The site considered here, on an XdhC Rossmann domain-containing protein from unclassified Elusimicrobiota, mixed lysines and arginines with small polar residues and hydrophobic side chains across helices and loops. An antibody Fv had to accommodate those positive charges while repaying the cost of stripping water from them.

The target sequence was: MDKKTFVVIVTRGHMLDKECLAAAMKTSAPYIGMIGSRSKVPSAYKFLNKKGLHPEKDKRVYAPIGLNTGGKSPGAIAVSVLAEILAVHHGRDGKHMRL

The starting Fv was: VH: EVQLVESGGGLVQPGGSLRLSCAASGFTFSDFFMHWVRQAPGKGLEWVGAIDTSDGDTNYADSVKGRFTISADTSKNTAYLQMNSLRAEDTAVYYCARGDDYYYSDYLDYWGQGTLVTVSS VL: DIQMTQSPSSLSASVGDRVTITCRASQVIDSYLAWYQQKPGKAPKLLIYAADYLQSGVPSRFSGSGSGTDFTLTISSLQPEDFATYYCQQDYDDLMTFGQGTKVEIK

Co-folded model of the target and the binder:
């Protein structure tokens, strides 16, 4: 993978997601997002820590993936993920435009 | 068909130990967290703890920390609750439940029938 | 710890009534809330997850609403099989806390 490749991990298997995260962290990808829950993400991080990987310290890693927009439909979740990816790509914080 | 079957409940003296089992079928066991939830007679639900079946990572309620241990055997599709130093207030029906998630939330989508643990002199 | 407080503790209602049960969290929990139904001698059953998503197989007369700290379970037209105890449950932190329950009884 090169510096223009954004990695999104959205598998059904929890173990497969952990393995994909480990592999993606060994690449030069500028963004690594992983779907997860408030329980699954910390558990995945502990698993990777046992392998000497530190996703909690890797600024490229976004887990759970997406901005906190509050929309819960599949389409709304996709918007939150794409908004995060765009903010990261352009070096922006994703905060409100409002003055 | 998702099924969860608890076993191992019974009568035990205060300070004693007991091991509960939760046999799971109808799903890929290592893809889900397994939870234990208890309910004292006539009372509400109390979460006990959970295990990530994929790697054995656990988390516990403060009321049981240090006394209870959750484990899993993926070759048998079974979760366990080892209860030590039992007290009268541990008397309850113990349920196992499957943890699933959506939109970053975690919830318990399938439950076993429960097994009764009575801690009494 | 996050405390979950349900109101009312119990209620009496007739078949066909609209029933509303509330759940208040002691802090903001966004939409990390589920609702469960439990009949006597039976295991709980998931009704609603993520505050307002209906679990597969649950009748559409059940609905959830709310975000932040205040949440509501509504039964639009109570049926005989709906007389049960209802629990809310948060999953905002890594501790799953249940409300104390709301018993819905036949009038």
């Amino acid at each position: 993978m090169d510096k223009k490749t954004f990695v999104v991990i959205v598998t059904r298997g929890h173990m497969l997601d952990k393995e994909c995260l480990a592999a993606a962290m060994k690449t030069s990808a500028p963004y690594i997002g992983m779907i997860g829950s408030r329980s699954k993400v910390p558990s995945a991080y502990k698993f990777l820590n046992k392998k000497g990987l530190h996703p909690e310290k890797d600024k490229r890693v976004y887990a759970p993936i997406g901005l906190n927009t509050g929309g819960k439909s599949p389409g709304a979740i996709a918007v939150s993920v794409l908004a995060e990816i765009l903010a990261v790509h352009h070096g922006r914080d994703g905060k409100h435009m409002r003055l | 068909e998702v099924q969860l079957v608890e076993s191992g409940g019974g009568l035990v003296q205060p300070g004693g130990s007991l091991r509960l089992s939760c046999a799971a079928s109808g799903f890929t066991f290592s893809d889900f967290f397994m939870h234990w939830v208890r309910q004292a007679p006539g009372k509400g639900l109390e979460w006990v703890g959970a295990i990530d079946t994929s790697d054995g990572d656990t988390n516990y309620a403060d009321s049981v920390k240090g006394r209870f241990t959750i484990s899993a055997d993926t070759s048998k599709n079974t979760a366990y609750l080892q209860m030590n130093s039992l007290r009268a207030e541990d008397t309850a029906v113990y349920y196992c439940a499957r943890g699933d998630d959506y939109y970053y939330s975690d919830y318990l989508d399938y439950w076993g029938q429960g097994t009764l643990v009575t801690v009494s002199s | 710890d996050i405390q979950m407080t349900q109101s009312p503790s119990s209620l009496s209602a007739s078949v066909g009534d609209r029933v509303t049960i509330t759940c208040r969290a002691s802090q903001v929990i966004d939409s990390y809330l589920a609702w469960y139904q439990q009949k006597p001698g039976k295991a709980p059953k998931l009704l609603i997850y993520a505050a307002d998503y209906l679990q597969s197989g649950v009748p559409s007369r059940f609905s959830g609403s709310g975000s932040g700290t205040d949440f509501t379970l509504t039964i639009s037209s109570l049926q005989p099989e709906d007389f049960a105890t209802y629990y809310c449950q948060q999953d905002y932190d890594d501790l799953m806390t249940f409300g104390q329950g709301t018993k819905v009884e036949i009038k």

All structures and effects came from computed assessments of the interface, with no experimental measurement. Numbering ran sequentially along each chain. Antibody residues are labelled heavy or light, and unlabelled residues belong to the target. Each step was compared with the parent sequence, the best design up to that point.

The first step, heavy Gly99Leu, changed a CDR-H3 residue with no steady target contact. It was predicted to be neutral. The leucine only grazed Ser39, apparently adding too little to matter, and was not kept.

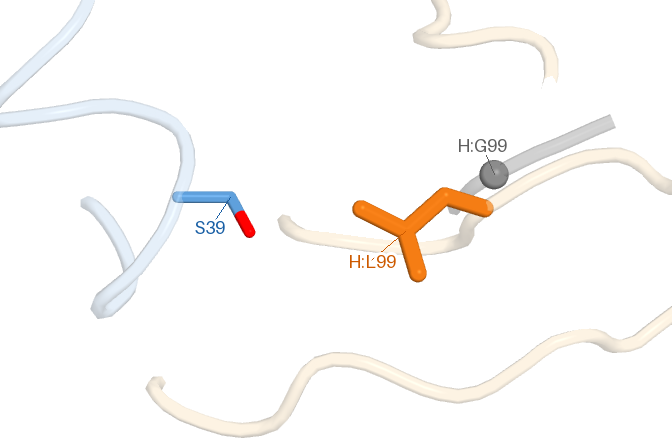
Heavy Gly99Leu is shown near Ser39, with the old side chain gray, the new one orange and target residues blue, as in all close-ups. The close-ups each come from a single predicted structure, whose polar contacts are dashed; the discussion ignores those that don't recur across predictions.

Heavy Ser54Asp replaced a CDR-H2 serine that lay against Met15 and hydrogen-bonded to Lys18. Predicted affinity was lower. The aspartate formed a salt bridge with Lys18, but heavy Tyr104 lost its backbone hydrogen bond to Arg38. With heavy Asp52 and Asp55 already engaging that lysine, another carboxylate may have crowded like charges together.

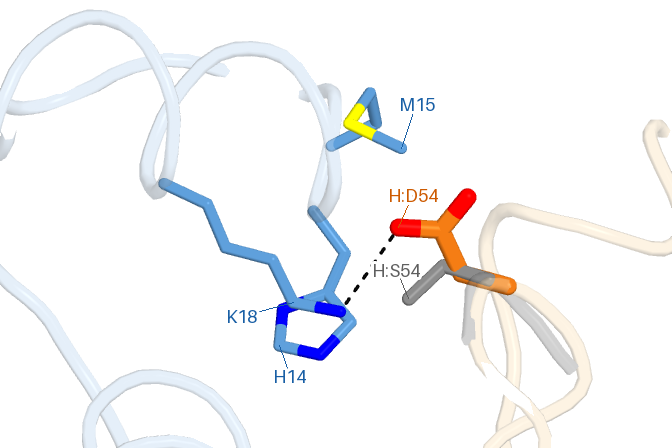
Heavy Ser54Asp is shown with His14, Met15 and Lys18.

In CDR-H1, heavy Phe33Leu removed a ring that rested on His14, Ser39 and Lys40. The modelled interface deteriorated sharply, and no reliable binding arrangement emerged. Leucine may have lacked the broad, flat face needed to span these residues.

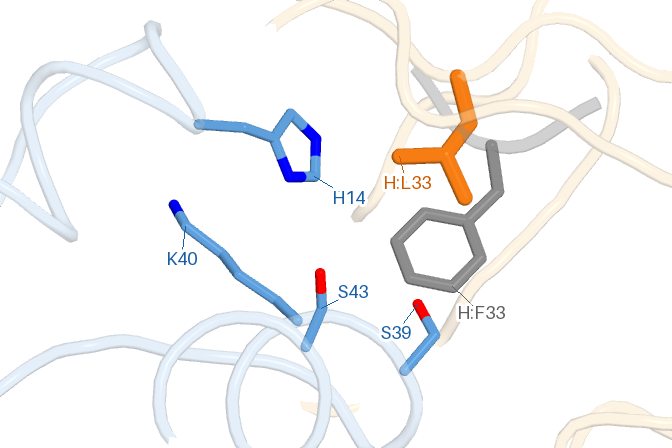
Heavy Phe33Leu is shown with His14, Ser39, Lys40 and Ser43.

Heavy Asp106Ile altered a CDR-H3 residue that hydrogen-bonded to Ser37 and to both the side chain and backbone of Ser39. The modelled interaction got weaker. Isoleucine touched Ser37 but could not replace those bonds, probably leaving polar groups unsatisfied.

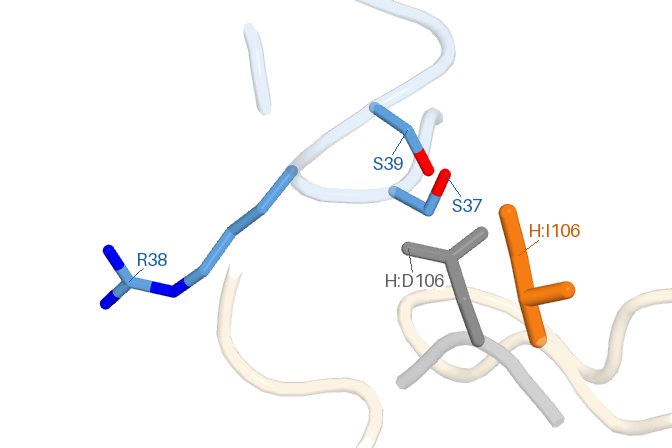
Heavy Asp106Ile is shown with Ser37, Arg38 and Ser39.

Light Asp52Tyr, in CDR-L2, replaced a salt-bridge partner of Lys72. This variant was predicted to bind worse. The tyrosine found no steady contact, and light Ala50 lost its backbone hydrogen bond to Lys72, suggesting that the acid had helped hold the lysine in place.

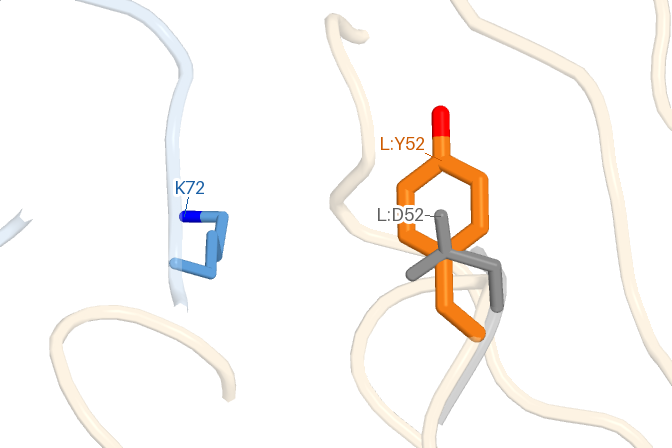
Light Asp52Tyr is shown with Lys72.

Heavy Asp100Asn removed the charge from a CDR-H3 residue paired with Arg12. Predicted affinity was higher, and the variant became the parent sequence. The asparagine hardly reached Arg12, so the contacts did not explain the gain. Possibly the salt bridge had never repaid the cost of desolvating the carboxylate.

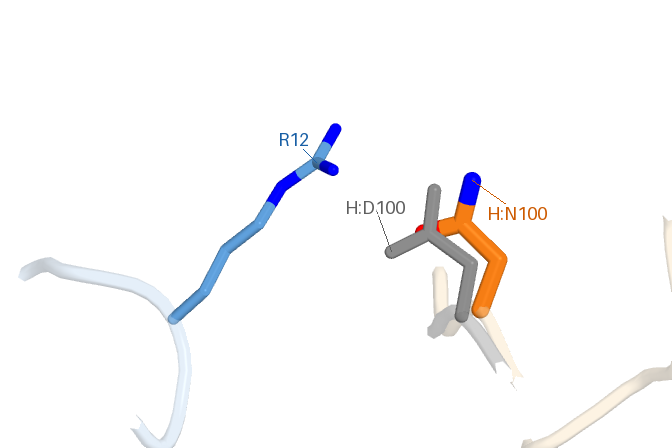
Heavy Asp100Asn is shown with Arg12.

Heavy Asp52Gly deleted a CDR-H2 side chain that bridged to Lys18 and hydrogen-bonded to Ser43. The substitution was predicted to be strongly deleterious. Glycine made no lasting contact, and although heavy Asp55 picked up Ser43, the emptied space and added flexibility probably undermined the fit.

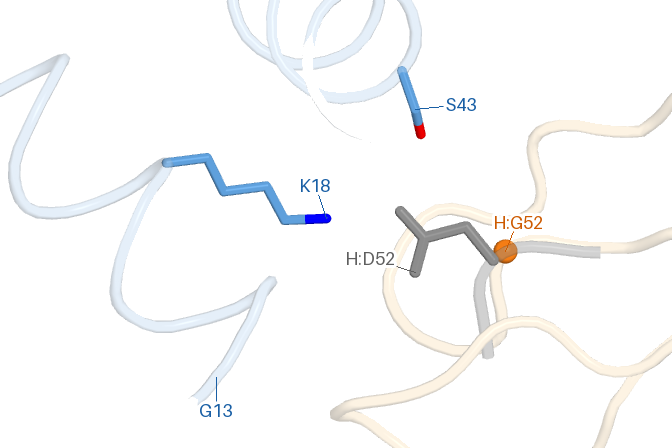
Heavy Asp52Gly is shown with Gly13, Lys18 and Ser43.

The next step combined heavy Asp52Tyr/Gly99Leu/Tyr107Phe with light Asp94Arg. Of the original residues, only heavy Asp52 had steady contacts, with Lys18 and Ser43. The modelled interface improved, and all four substitutions entered the parent sequence. Heavy Tyr52 lay against His14 and hydrogen-bonded to the Met15 backbone, while light Arg94 in CDR-L3 met Ser39. Heavy Leu99 brushed Lys40, and heavy Phe107 made no steady contact. The added packing plausibly helped, but no single substitution could be credited.

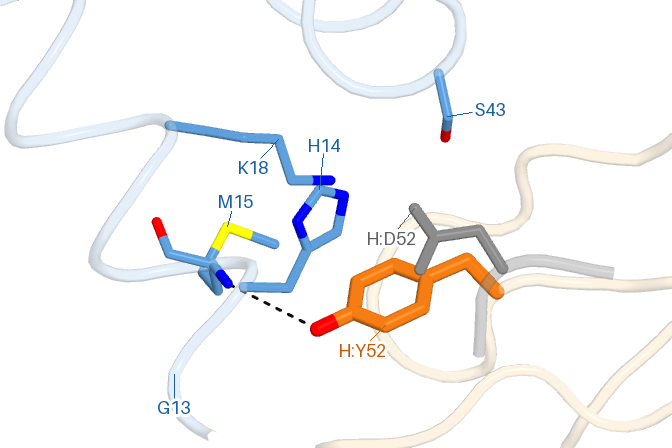
Heavy Asp52Tyr is shown with Gly13, His14, Met15, Lys18 and Ser43.

Heavy Leu99Tyr enlarged the residue that had brushed Lys40. Predicted affinity was much lower, and the complex could not be modelled with confidence. Since both glycine and leucine had been tolerated, the rigid ring may have exceeded the available room.

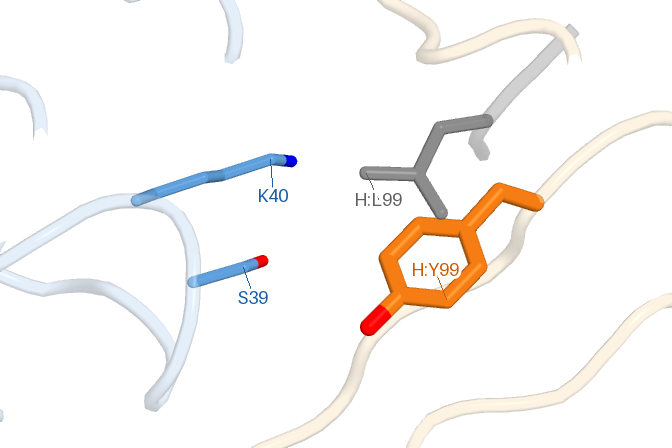
Heavy Leu99Tyr is shown with Ser39 and Lys40.

Heavy Tyr103Ala trimmed a CDR-H3 ring lying on Ile35, Pro74 and Ile77. The modelled interaction was essentially unchanged, and the tyrosine was retained. Alanine touched Lys72 instead, which suggested that the ring contributed less than its hydrophobic contacts implied.

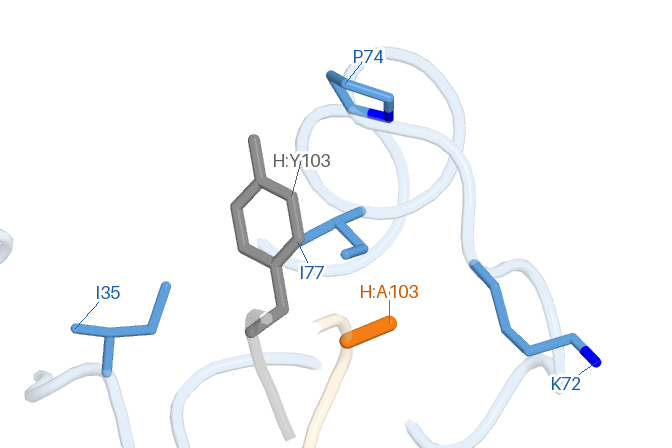
Heavy Tyr103Ala is shown with Ile35, Lys72, Pro74 and Ile77.

Heavy Phe32Gln/Phe33Trp/Asp55Ser/Tyr103Arg changed all three heavy loops. Heavy Phe32 had no steady contact, whereas heavy Phe33 covered His14, Lys40 and Ser43, heavy Asp55 engaged Lys18 and Phe47, and heavy Tyr103 lay on its hydrophobic patch. The design was predicted to bind far worse, and its placement was uncertain. A bulkier ring, a lost acid or an arginine near the target's lysines could each have contributed.

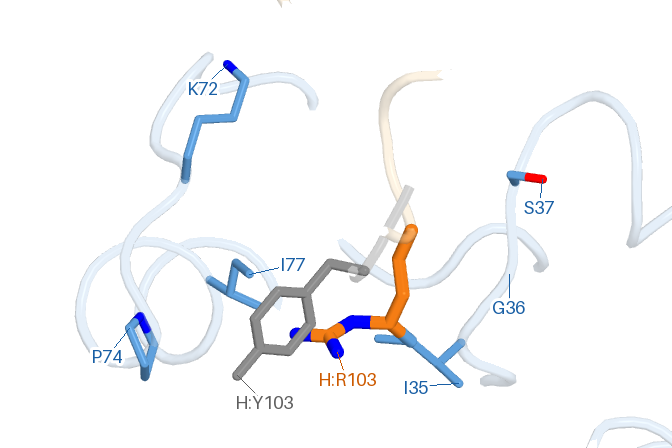
Heavy Tyr103Arg is shown with Ile35, Gly36, Ser37, Lys72, Pro74 and Ile77.

Heavy Tyr103Asp again removed the ring from Ile35, Pro74 and Ile77. The modelled interaction got weaker. Aspartate only skimmed Gly36, Ser37 and Lys40, while heavy Asp101 lost its salt bridge to Lys40. Because alanine had been tolerated, a poorly paired charge beside a hydrophobic patch seemed a likelier cause than lost bulk.

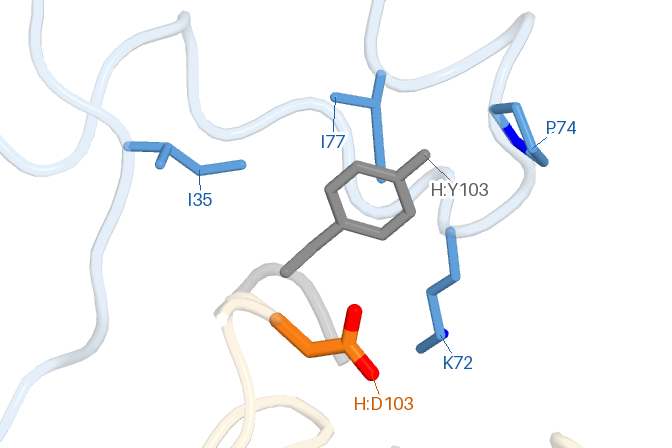
Heavy Tyr103Asp is shown with Ile35, Lys72, Pro74 and Ile77.

Heavy Tyr104Trp was then combined with light Tyr32Met/Ala50Leu/Tyr92Arg. Heavy Tyr104 had contacted Ile35, Pro64 and Ile77 and hydrogen-bonded to the Ile65 backbone, both light tyrosines had lain against Arg38, and the light Ala50 backbone had bonded to Lys72. The modelled interface deteriorated greatly. The light positions kept their partners, but light Arg92 brought a like charge close to Arg38, and heavy Trp104 traded the tyrosine's contacts for a backbone hydrogen bond with Arg38. Repulsion and lost packing were both plausible causes, though neither was isolated.

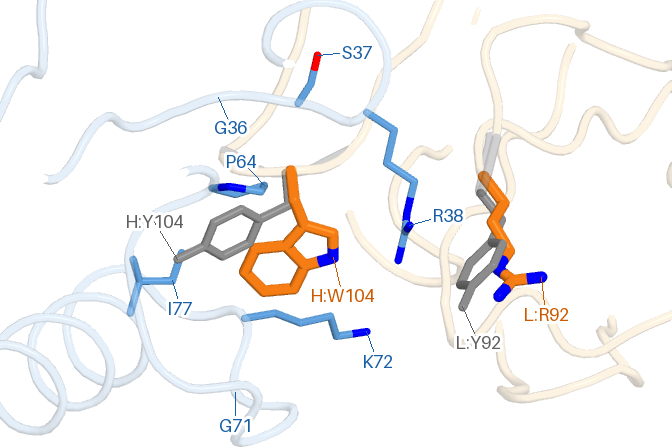
Heavy Tyr104Trp and light Tyr92Arg are shown with Gly36, Ser37, Arg38, Pro64, Gly71, Lys72 and Ile77.

Heavy Tyr52Glu replaced the ring that contacted His14 and the Met15 backbone. It was predicted to be deleterious. Glutamate hydrogen-bonded to His14 and Ser43 and bridged to Lys18, but heavy Asp57 lost Ser43 and heavy Asp106 lost Lys40. Read alongside the glycine variant, this suggested that the position needed filling, and that in this parent sequence tyrosine served better than an acid.

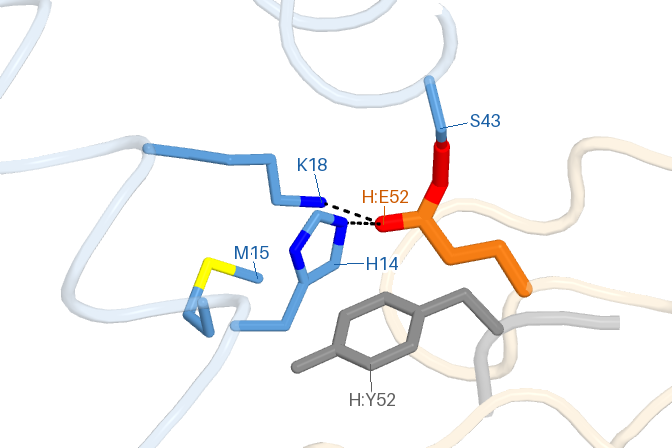
Heavy Tyr52Glu is shown with His14, Met15, Lys18 and Ser43.

Heavy Ser105Tyr enlarged a CDR-H3 residue without a steady target contact. The modelled interaction got stronger, and the substitution joined the parent sequence. The ring settled against Lys72, probably covering the lysine's aliphatic stem while light Asp52 still paired with its charge.

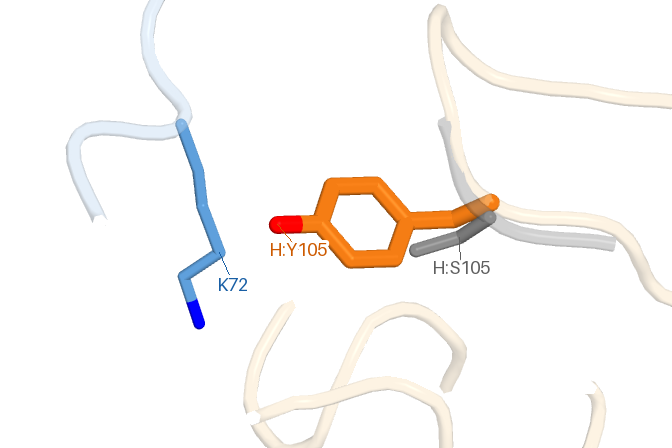
Heavy Ser105Tyr is shown with Lys72.

Heavy Leu99Asp put an acid in place of the leucine that grazed Lys40. Predicted affinity was about the same, so leucine stayed. A salt bridge to Lys40 formed, but heavy Asp101 and Asp106 already served that lysine, perhaps leaving little to gain.

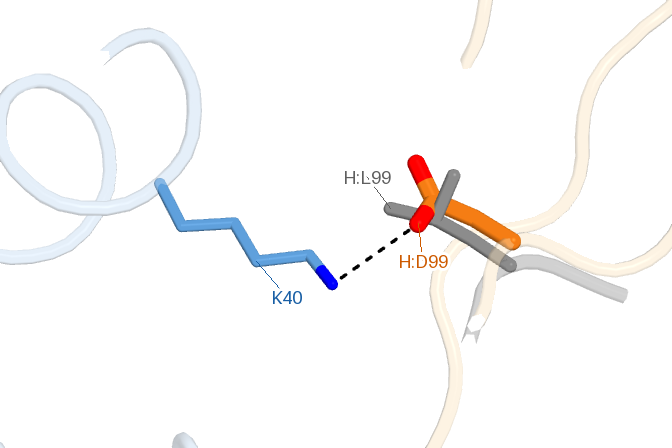
Heavy Leu99Asp is shown with Lys40.

The best design overall carried heavy Asp52Tyr/Gly99Leu/Asp100Asn/Ser105Tyr/Tyr107Phe and light Asp94Arg. It was predicted to bind far better than the starting Fv, with a confidently modelled interface.

Its sequence was: VH: EVQLVESGGGLVQPGGSLRLSCAASGFTFSDFFMHWVRQAPGKGLEWVGAIYTSDGDTNYADSVKGRFTISADTSKNTAYLQMNSLRAEDTAVYYCARLNDYYYYDFLDYWGQGTLVTVSS VL: DIQMTQSPSSLSASVGDRVTITCRASQVIDSYLAWYQQKPGKAPKLLIYAADYLQSGVPSRFSGSGSGTDFTLTISSLQPEDFATYYCQQDYDRLMTFGQGTKVEIK

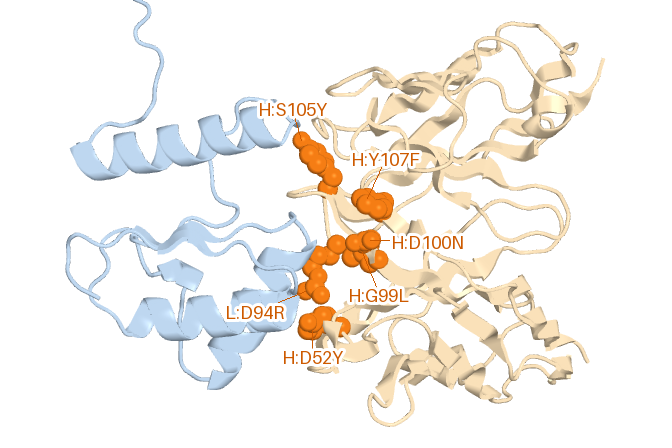
The whole final complex is shown with the target pale blue, the antibody pale orange and side chains differing from the start as orange spheres.

Taken together, the predictions favored aromatic packing supported by a few well-placed acids. The preferred residues were phenylalanine at heavy 33 over His14 and Lys40, tyrosine at heavy 52 by His14 and Met15, and tyrosine at heavy 105 against Lys72. Aspartate was favored at heavy 106 for Ser37 and Ser39 and at light 52 for Lys72, whereas neutral asparagine was preferred at heavy 100. Heavy Asp55, heavy Tyr104 and the light tyrosines around Arg38 also appeared worth keeping, although they were changed only in combinations.

The predictions gave no reward for extra acids at lysines that already had partners. They disfavored emptying heavy 52, placing tyrosine at heavy 99 or aspartate at heavy 103 and, less certainly, bringing a positive charge close to Arg38.